# Binding a plant leucine-rich repeat protein

A phenylalanine on a target loop, met by both a helix and the strands of the binder, marks this site. The target is a leucine-rich repeat-containing N-terminal plant-type domain-containing protein from Salicaceae, and its partner is a 91-residue minibinder. All structures and outcomes here are model predictions rather than experimental results.

Target: MKMRQMWVWMLLMALAFVNERCHCCLEEERISLLEIKAWFSHAGAGSHELEGWDKGHFNCCNWDMVVCDNTTNRVIKLYLSFVNSEFLNAVEDLDLNASLFLPFKELENLDLSGNQLVGGLKNQGFQVLASGLRNLKELYLNDNKFNDSILTSLSGFSTLKSLYLSNNRFTVTIDLKGRVINHSYLG

Starting binder: MVDEVKISPEAFKEFMKILRKVNKEGGKVTDEALEAVREVVEKLGESDDLYEFMLAKREYNKKHGPPHNILELIEYIVSEDGKVVVRRKKQ

Predicted complex (target, then binder):
């Protein structure tokens, strides 16, 4: 009885320790989220919208705009709409830095709508995202300032279920036969 | 139902927080989300039209199921006279 009681207690303590560790987001992904916050802040916006993204709140799966898988604790959805918004007194265009999203290898949904995004000087990020984010199903780029220059970079997203491009600065309508599902953009 | 609202930038900020929480919780407009909108209206002196605008989103979701992103129910957002005008999609 005493020896079995000790083993039971040791097992319960081990289970409690494991449960606490399994409820936290991955440190690598938390650091990457803070880099995304810095990216928005460098443009002079988003500090209020992302104020809850803070080193003192180490479980990033509880952060606003972040959704994690319940079993892996990996980030699977990012809802970053209207963080750098002209409607919130953000005055600077934001150069796309798509490489910031590569650490989120299980990402299924990325919403960057309403952020005054432009293609930037180094617009290679979308091609890298297409090859690196193999689980990505939904990409929201609507309500930004993208022009026709990004369209070639978007062709690599053959596995996307939906790509949203409405309300940008496109001058052409693209019919991507067999690869356009729920695709919207300005012609 | 209310199709369009004109709100202060401060109210827009709080409304966006509510919509992001709706997205995080699966896109459903809950009673908690509606109460949060009512609090914005009361604290910031906005028109009850914002509350009715959110109710219209709830009715749309009953017909079509919750969207992947609640912002898909917005037709446009524009600035007008220092205010933010938000228009929802009908049907």
């Amino acid at each position: 009885m005493k020896m079995r009681q000790m083993w039971v207690w040791m097992l319960l303590m081990a289970l409690a320790f494991v449960n606490e560790r399994c409820h936290c987001c991955l440190e690598e992904e938390r650091i990457s989220l803070l880099e995304i916050k810095a990216w928005f802040s460098h443009a002079g916006a988003g500090s209020h919208e992302l104020e809850g993204w803070d080193k003192g709140h180490f479980n990033c799966c509880n952060w606003d705009m972040v959704v994690c898988d319940n079993t892996t604790n990996r980030v699977i959805k990012l809802y970053l709409s209207f963080v750098n918004s002209e409607f919130l007194n953000a005055v600077e265009d934001l150069d796309l830095n798509a490489s910031l999203f590569l650490p989120f290898k299980e990402l299924e949904n990325l919403d960057l709508s309403g952020n005054q995004l432009v293609g930037g000087l180094k617009n290679q990020g979308f091609q890298v995202l297409a090859s690196g984010l193999r689980n990505l199903k939904e990409l929201y780029l609507n309500d930004n300032k993208f022009n026709d220059s990004i369209l070639t970079s978007l062709s690599g997203f053959s596995t996307l279920k939906s790509l949203y491009l409405s309300n940008n600065r496109f001058t052409v309508t693209i019919d991507l036969k067999g690869r356009v599902i729920n695709h919207s953009y300005l012609g | 139902m209310v199709d369009e609202v004109k709100i202060s930038p401060e109210a827009f900020k709080e409304f966006m927080k509510i919509l992001r929480k709706v997205n995080k919780e699966g896109g459903k407009v809950t009673d908690e989300a509606l109460e949060a909108v009512r609090e914005v209206v009361e604290k910031l002196g906005e028109s009850d039209d914002l509350y009715e605008f959110m109710l219209a989103k709830r009715e749309y979701n009953k017909k079509h199921g919750p969207p992947h992103n609640i912002l898909e129910l917005i037709e446009y957002i524009v600035s007008e006279d220092g205010k933010v005008v938000v228009r929802r999609k009908k049907q």

That phenylalanine is target Phe87, which forms a hydrophobic patch with Phe82 and Leu88. Each design changes the binder and is compared with the parent sequence, the best one so far.

## The edges of the site

If we introduce N23S/E72V/E75D, should we expect improvement?

No, expect a decline. In the parent, Asn23 rests against target Tyr79, Glu72 hydrogen-bonds to target Tyr140, and Glu75 grazes target Asn167. The variant cannot be placed reliably. Valine's inability to form that hydrogen bond may matter, but no change is isolated.

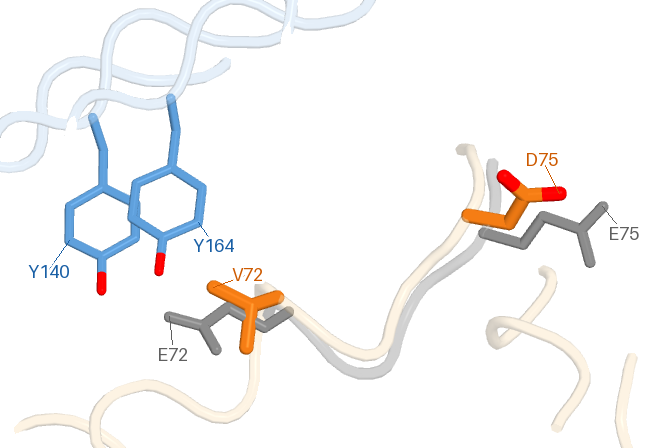
E72V/E75D overlaid on the parent's pose, with old side chains gray, new ones orange, and target Tyr140 and Tyr164 blue. The close-ups each come from a single predicted structure, whose polar contacts are dashed; the text goes by what most predictions agree on, which may be fewer bonds.

What impact does K13R have on binding strength?

Predicted strength increases greatly, and the change is carried forward. Like lysine, Arg13 in the first helix lies against target His48 and Leu88, but it adds a salt bridge to target Glu49. Its longer reach and broad charged group probably make this possible.

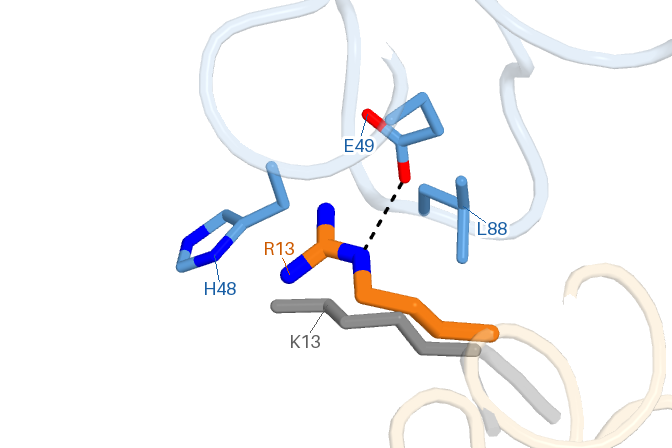
K13R with target His48, Glu49 and Leu88.

Would H68D make a stronger or weaker binder?

Much weaker, by prediction. Binder loop residue His68 hydrogen-bonds to target Glu138 and, through its backbone, to target Tyr79. No dependable pose emerges with aspartate, whose negative charge may be poorly tolerated beside Glu138 in this parent.

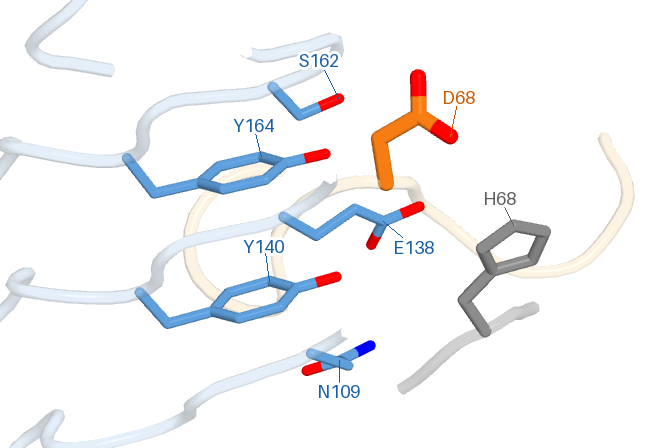
H68D overlaid on the parent's pose near target Glu138, Tyr140 and Tyr164.

## The first helix and second strand

How does R20F/K24L/V78F affect binding?

Modelled binding suffers badly, and the pose is uncertain. The parent's helix hydrogen-bonds to target backbone: Arg20 to Ser81 and Phe82, and Lys24 to Cys61, Trp63 and Val66. Hydrophobic side chains cannot do this, a plausible cause, though replacing Val78 beside target Phe87 may contribute.

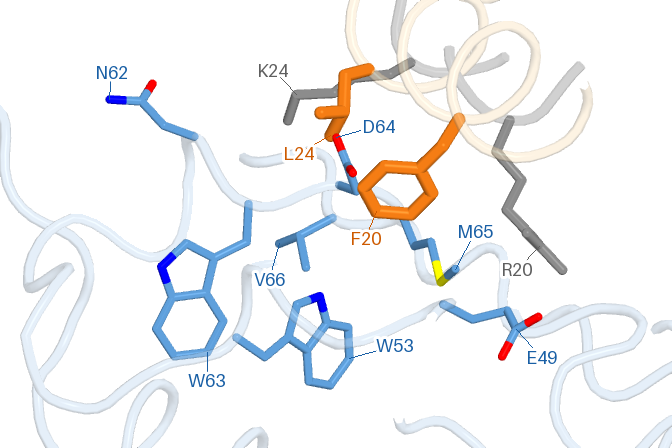
R20F/K24L overlaid on the parent's pose near target Trp63, Met65 and Val66.

Does V78K lose or gain affinity relative to the parent sequence?

It loses much of its predicted affinity. Val78, on the binder's second strand, only brushes target Phe87, and the variant has no trustworthy placement. So light a contact does not explain the loss.

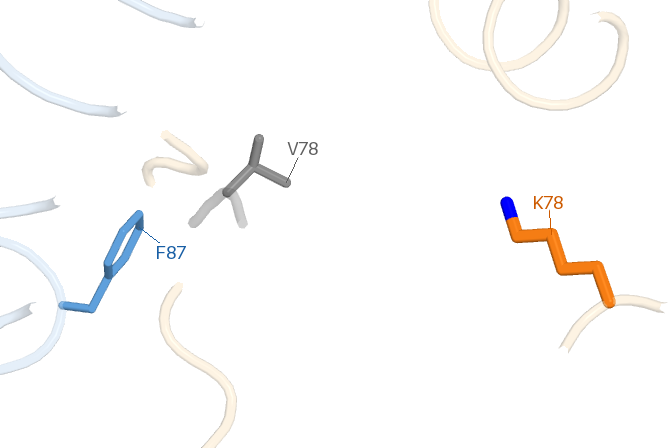
V78K overlaid on the parent's pose beside target Phe87.

Should we expect H68D/V78K to improve the binder?

No, expect a steep decline. Replacing both the histidine bonded to target Glu138 and the valine near target Phe87 again leaves the pose unresolved.

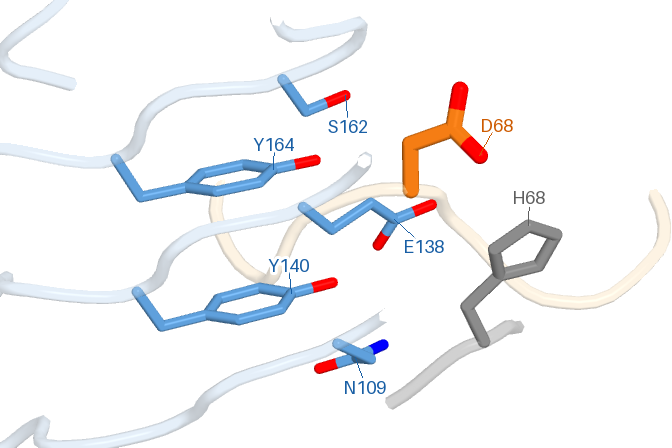
H68D overlaid on the parent's pose near target Asn109, Glu138 and Tyr140.

What does H68D/V78K/S79E do to binding strength?

Computed strength increases, and all three changes join the parent sequence. Asp68 keeps the backbone bond to target Tyr79, although it sits near the like charge of Glu138. Lys78 skims target Phe87, and Glu79 leans on that ring as serine did. Only S79E separates this design from the previous one, so it makes the difference in this background, for reasons the contacts do not reveal.

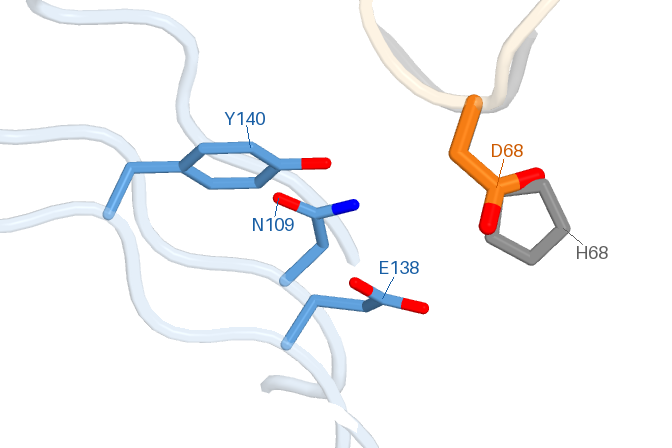
H68D with target Asn109, Glu138 and Tyr140.

## The binder loop and the target's aromatic residues

Would you call R20S/D68F/L71M stronger or weaker?

Far weaker in the model. Ser20 still meets target Met65 but loses arginine's bonds to the target backbone, while Phe68 gives up the bond to target Tyr79. Met71 keeps target Phe82 and adds Ser113. The lost hydrogen bonds may outweigh the extra packing.

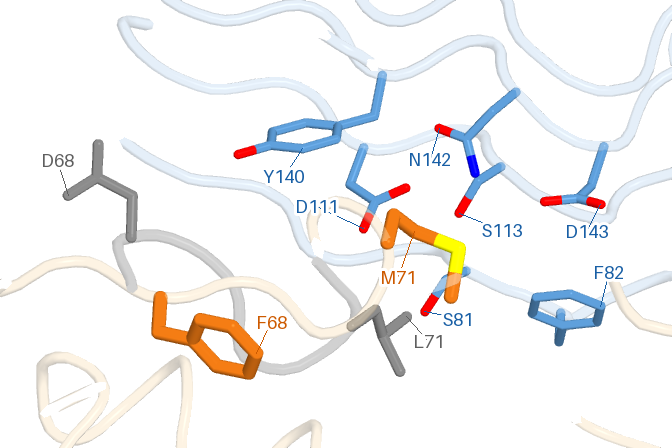
D68F/L71M with target Phe82, Ser113 and Tyr140.

How would you characterise the effect of F12L/N69V?

The prediction is strongly unfavourable, with no reliable pose. In the parent, helix residue Phe12 spans target Phe82, Phe87 and Leu88, and loop residue Asn69 hydrogen-bonds to target Asp111. Leucine is smaller and valine is nonpolar, so either could be responsible.

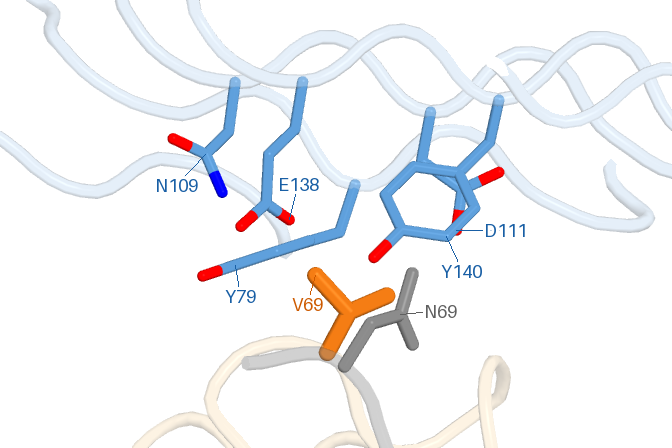
N69V with target Tyr79, Asp111 and Tyr140.

Is affinity lost or gained with K24R/E79F/V84E?

A large loss is predicted, and the new contacts are uncertain. Arginine may not fit where Lys24 bonds to the target backbone. Binder Glu79 and Val84 both touch target Phe87, and a charge at 84, on the third strand, could also be costly.

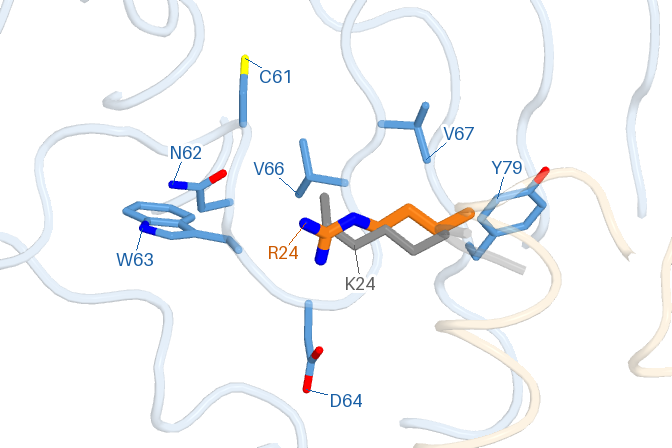
K24R with target Cys61, Trp63 and Val66.

If we make M16I/E75K/K78S, is improvement likely?

No, expect a sharp decline. The parent's Met16 lies against target Phe82, whereas Glu75 and Lys78 make little contact. Branched isoleucine may fit this helix position less well than flexible methionine, but without a settled pose that remains a guess.

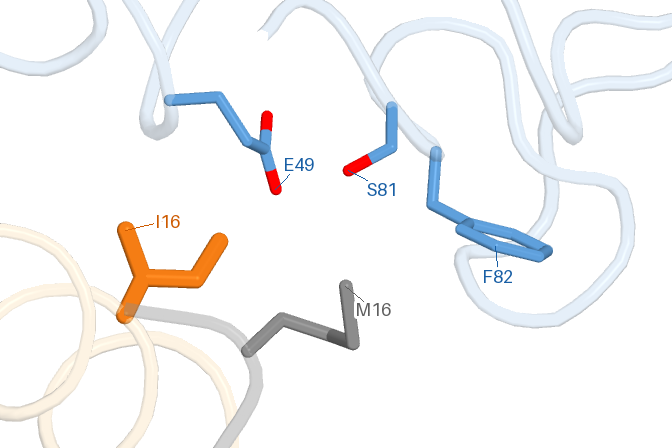
M16I overlaid on the parent's pose near target Glu49, Ser81 and Phe82.

How does binding strength respond to E72Y?

It is predicted to decrease. In the binder loop, Tyr72 keeps contact with target Tyr164 but loses glutamate's hydrogen bond and packing with Tyr140. These seem worth more than removing a like charge near target Glu138.

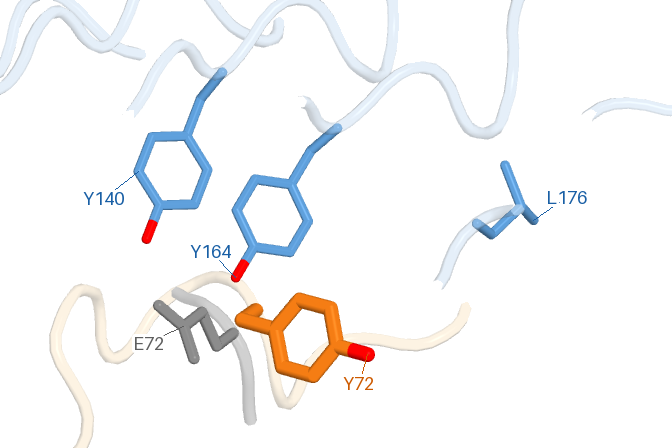
E72Y with target Tyr140, Tyr164 and Leu176.

Does F12E/E75W give a stronger or weaker binder?

A much weaker one is expected, with no credible placement. Binder Glu75 has no lasting contact to lose, so the likelier cause is exchanging the ring of Phe12 for a charge at the hydrophobic patch.

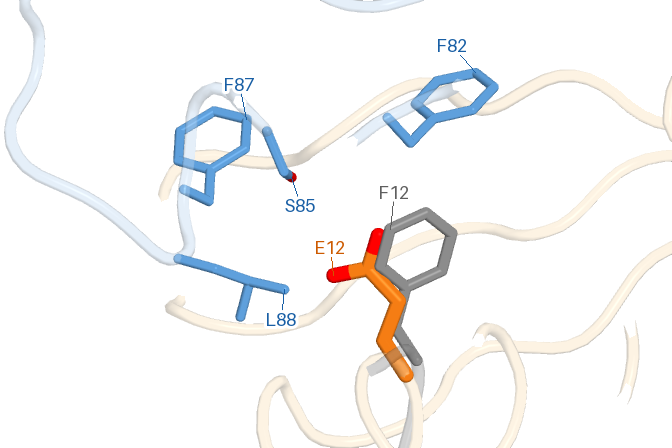
F12E with target Phe82, Phe87 and Leu88.

What is the effect of P67V/I70Q on binding?

Favourable: modelled binding improves, and both changes enter the parent sequence. Neither loop position holds a consistent target contact before or after, so contacts do not explain the gain. An effect on loop shape is possible.

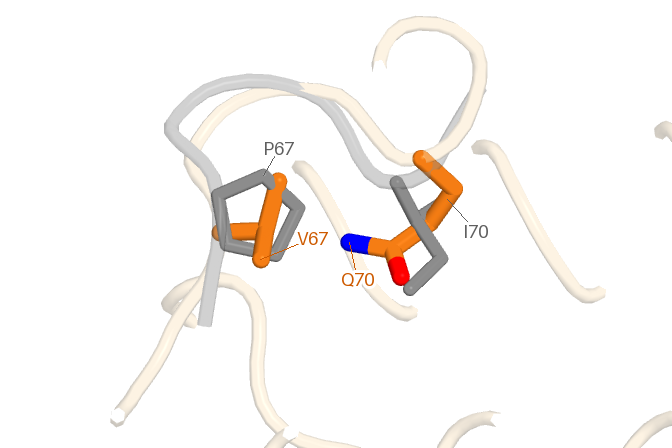
P67V/I70Q, with no target residue near enough to draw.

Does F12L/D68L gain or lose affinity?

Predicted affinity falls sharply. Leu12 retains target Leu88 but loses Phe82 and Phe87, and Leu68 touches target Tyr79 without the backbone bond. Elsewhere, binder Arg13 and Asn69 gain hydrogen bonds, while Glu72 loses its bond to target Tyr140. Reduced aromatic packing probably contributes, though the changes are not separated.

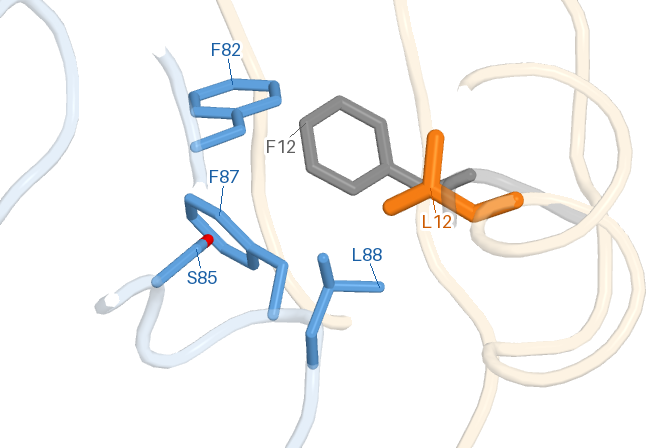
F12L with target Phe82, Phe87 and Leu88.

Should F12Y be expected to improve the binder?

No, expect a large decline. Tyrosine adds only a hydroxyl to the ring that meets target Phe82, Phe87 and Leu88, yet no convincing pose remains. The patch apparently lacks room or a polar partner for it.

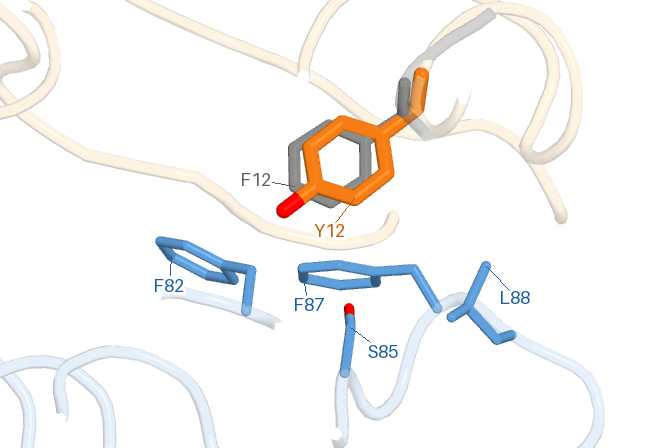
F12Y with target Phe82, Ser85, Phe87 and Leu88.

What impact does M16R/N23R/D68N have on binding strength?

Computed strength decreases greatly, and the binder sits differently. Arg16 trades packing against target Phe82 for the backbone bonds that Arg20 makes in the parent. Arg23 leaves target Tyr79 for the backbone site used by Lys24, and Asn68 loses its hold on Tyr79. The new arginines may draw the helix out of register.

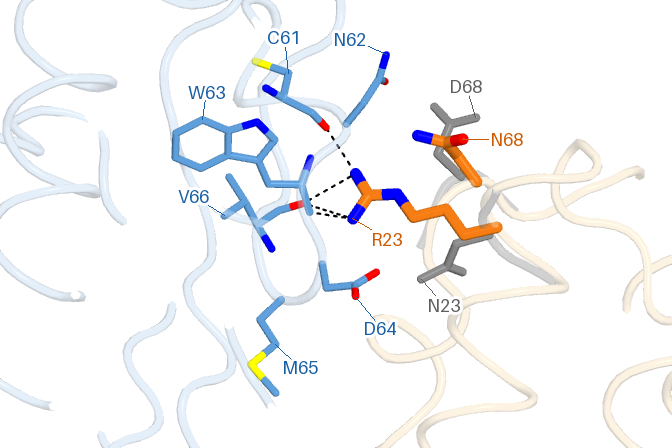
N23R/D68N, with the parent overlaid on the new pose, near target Cys61, Trp63 and Val66.

## The whole interface

The best design carries K13R/P67V/H68D/I70Q/V78K/S79E and is predicted to bind far better than the start.

Final binder: MVDEVKISPEAFREFMKILRKVNKEGGKVTDEALEAVREVVEKLGESDDLYEFMLAKREYNKKHGPVDNQLELIEYIKEEDGKVVVRRKKQ

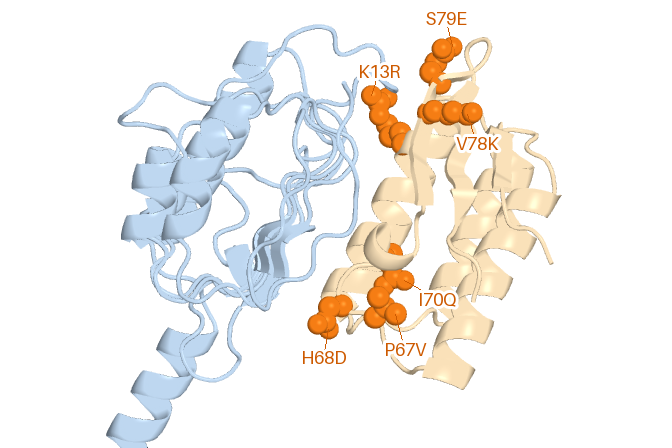
The final complex, with the target pale blue, the binder pale orange and side chains that differ from the start as orange spheres.

The predictions favour hydrophobic cover for target Phe82, Phe87 and Leu88, supplied by binder Phe12 together with Met16, Leu71, Ile77 and Val84. Around it, they favour arginine at 13 to pair with target Glu49, and the long hydrogen-bond donors Arg20 and Lys24 to reach the target backbone.

In the binder loop, the preferred design keeps a backbone bond from 68 to target Tyr79, a polar Asn69 for target Asp111, and Glu72 for target Tyr140. Glu79 helps alongside Asp68 and Lys78, which fare badly without it, and Val67 and Gln70 help when introduced together.

The predictions argue against tyrosine at 12 or 72. Less certainly, because the changes come in groups, they also disfavour a smaller or charged residue at 12, hydrophobic residues at 20 and 24, and extra arginines at 16 and 23.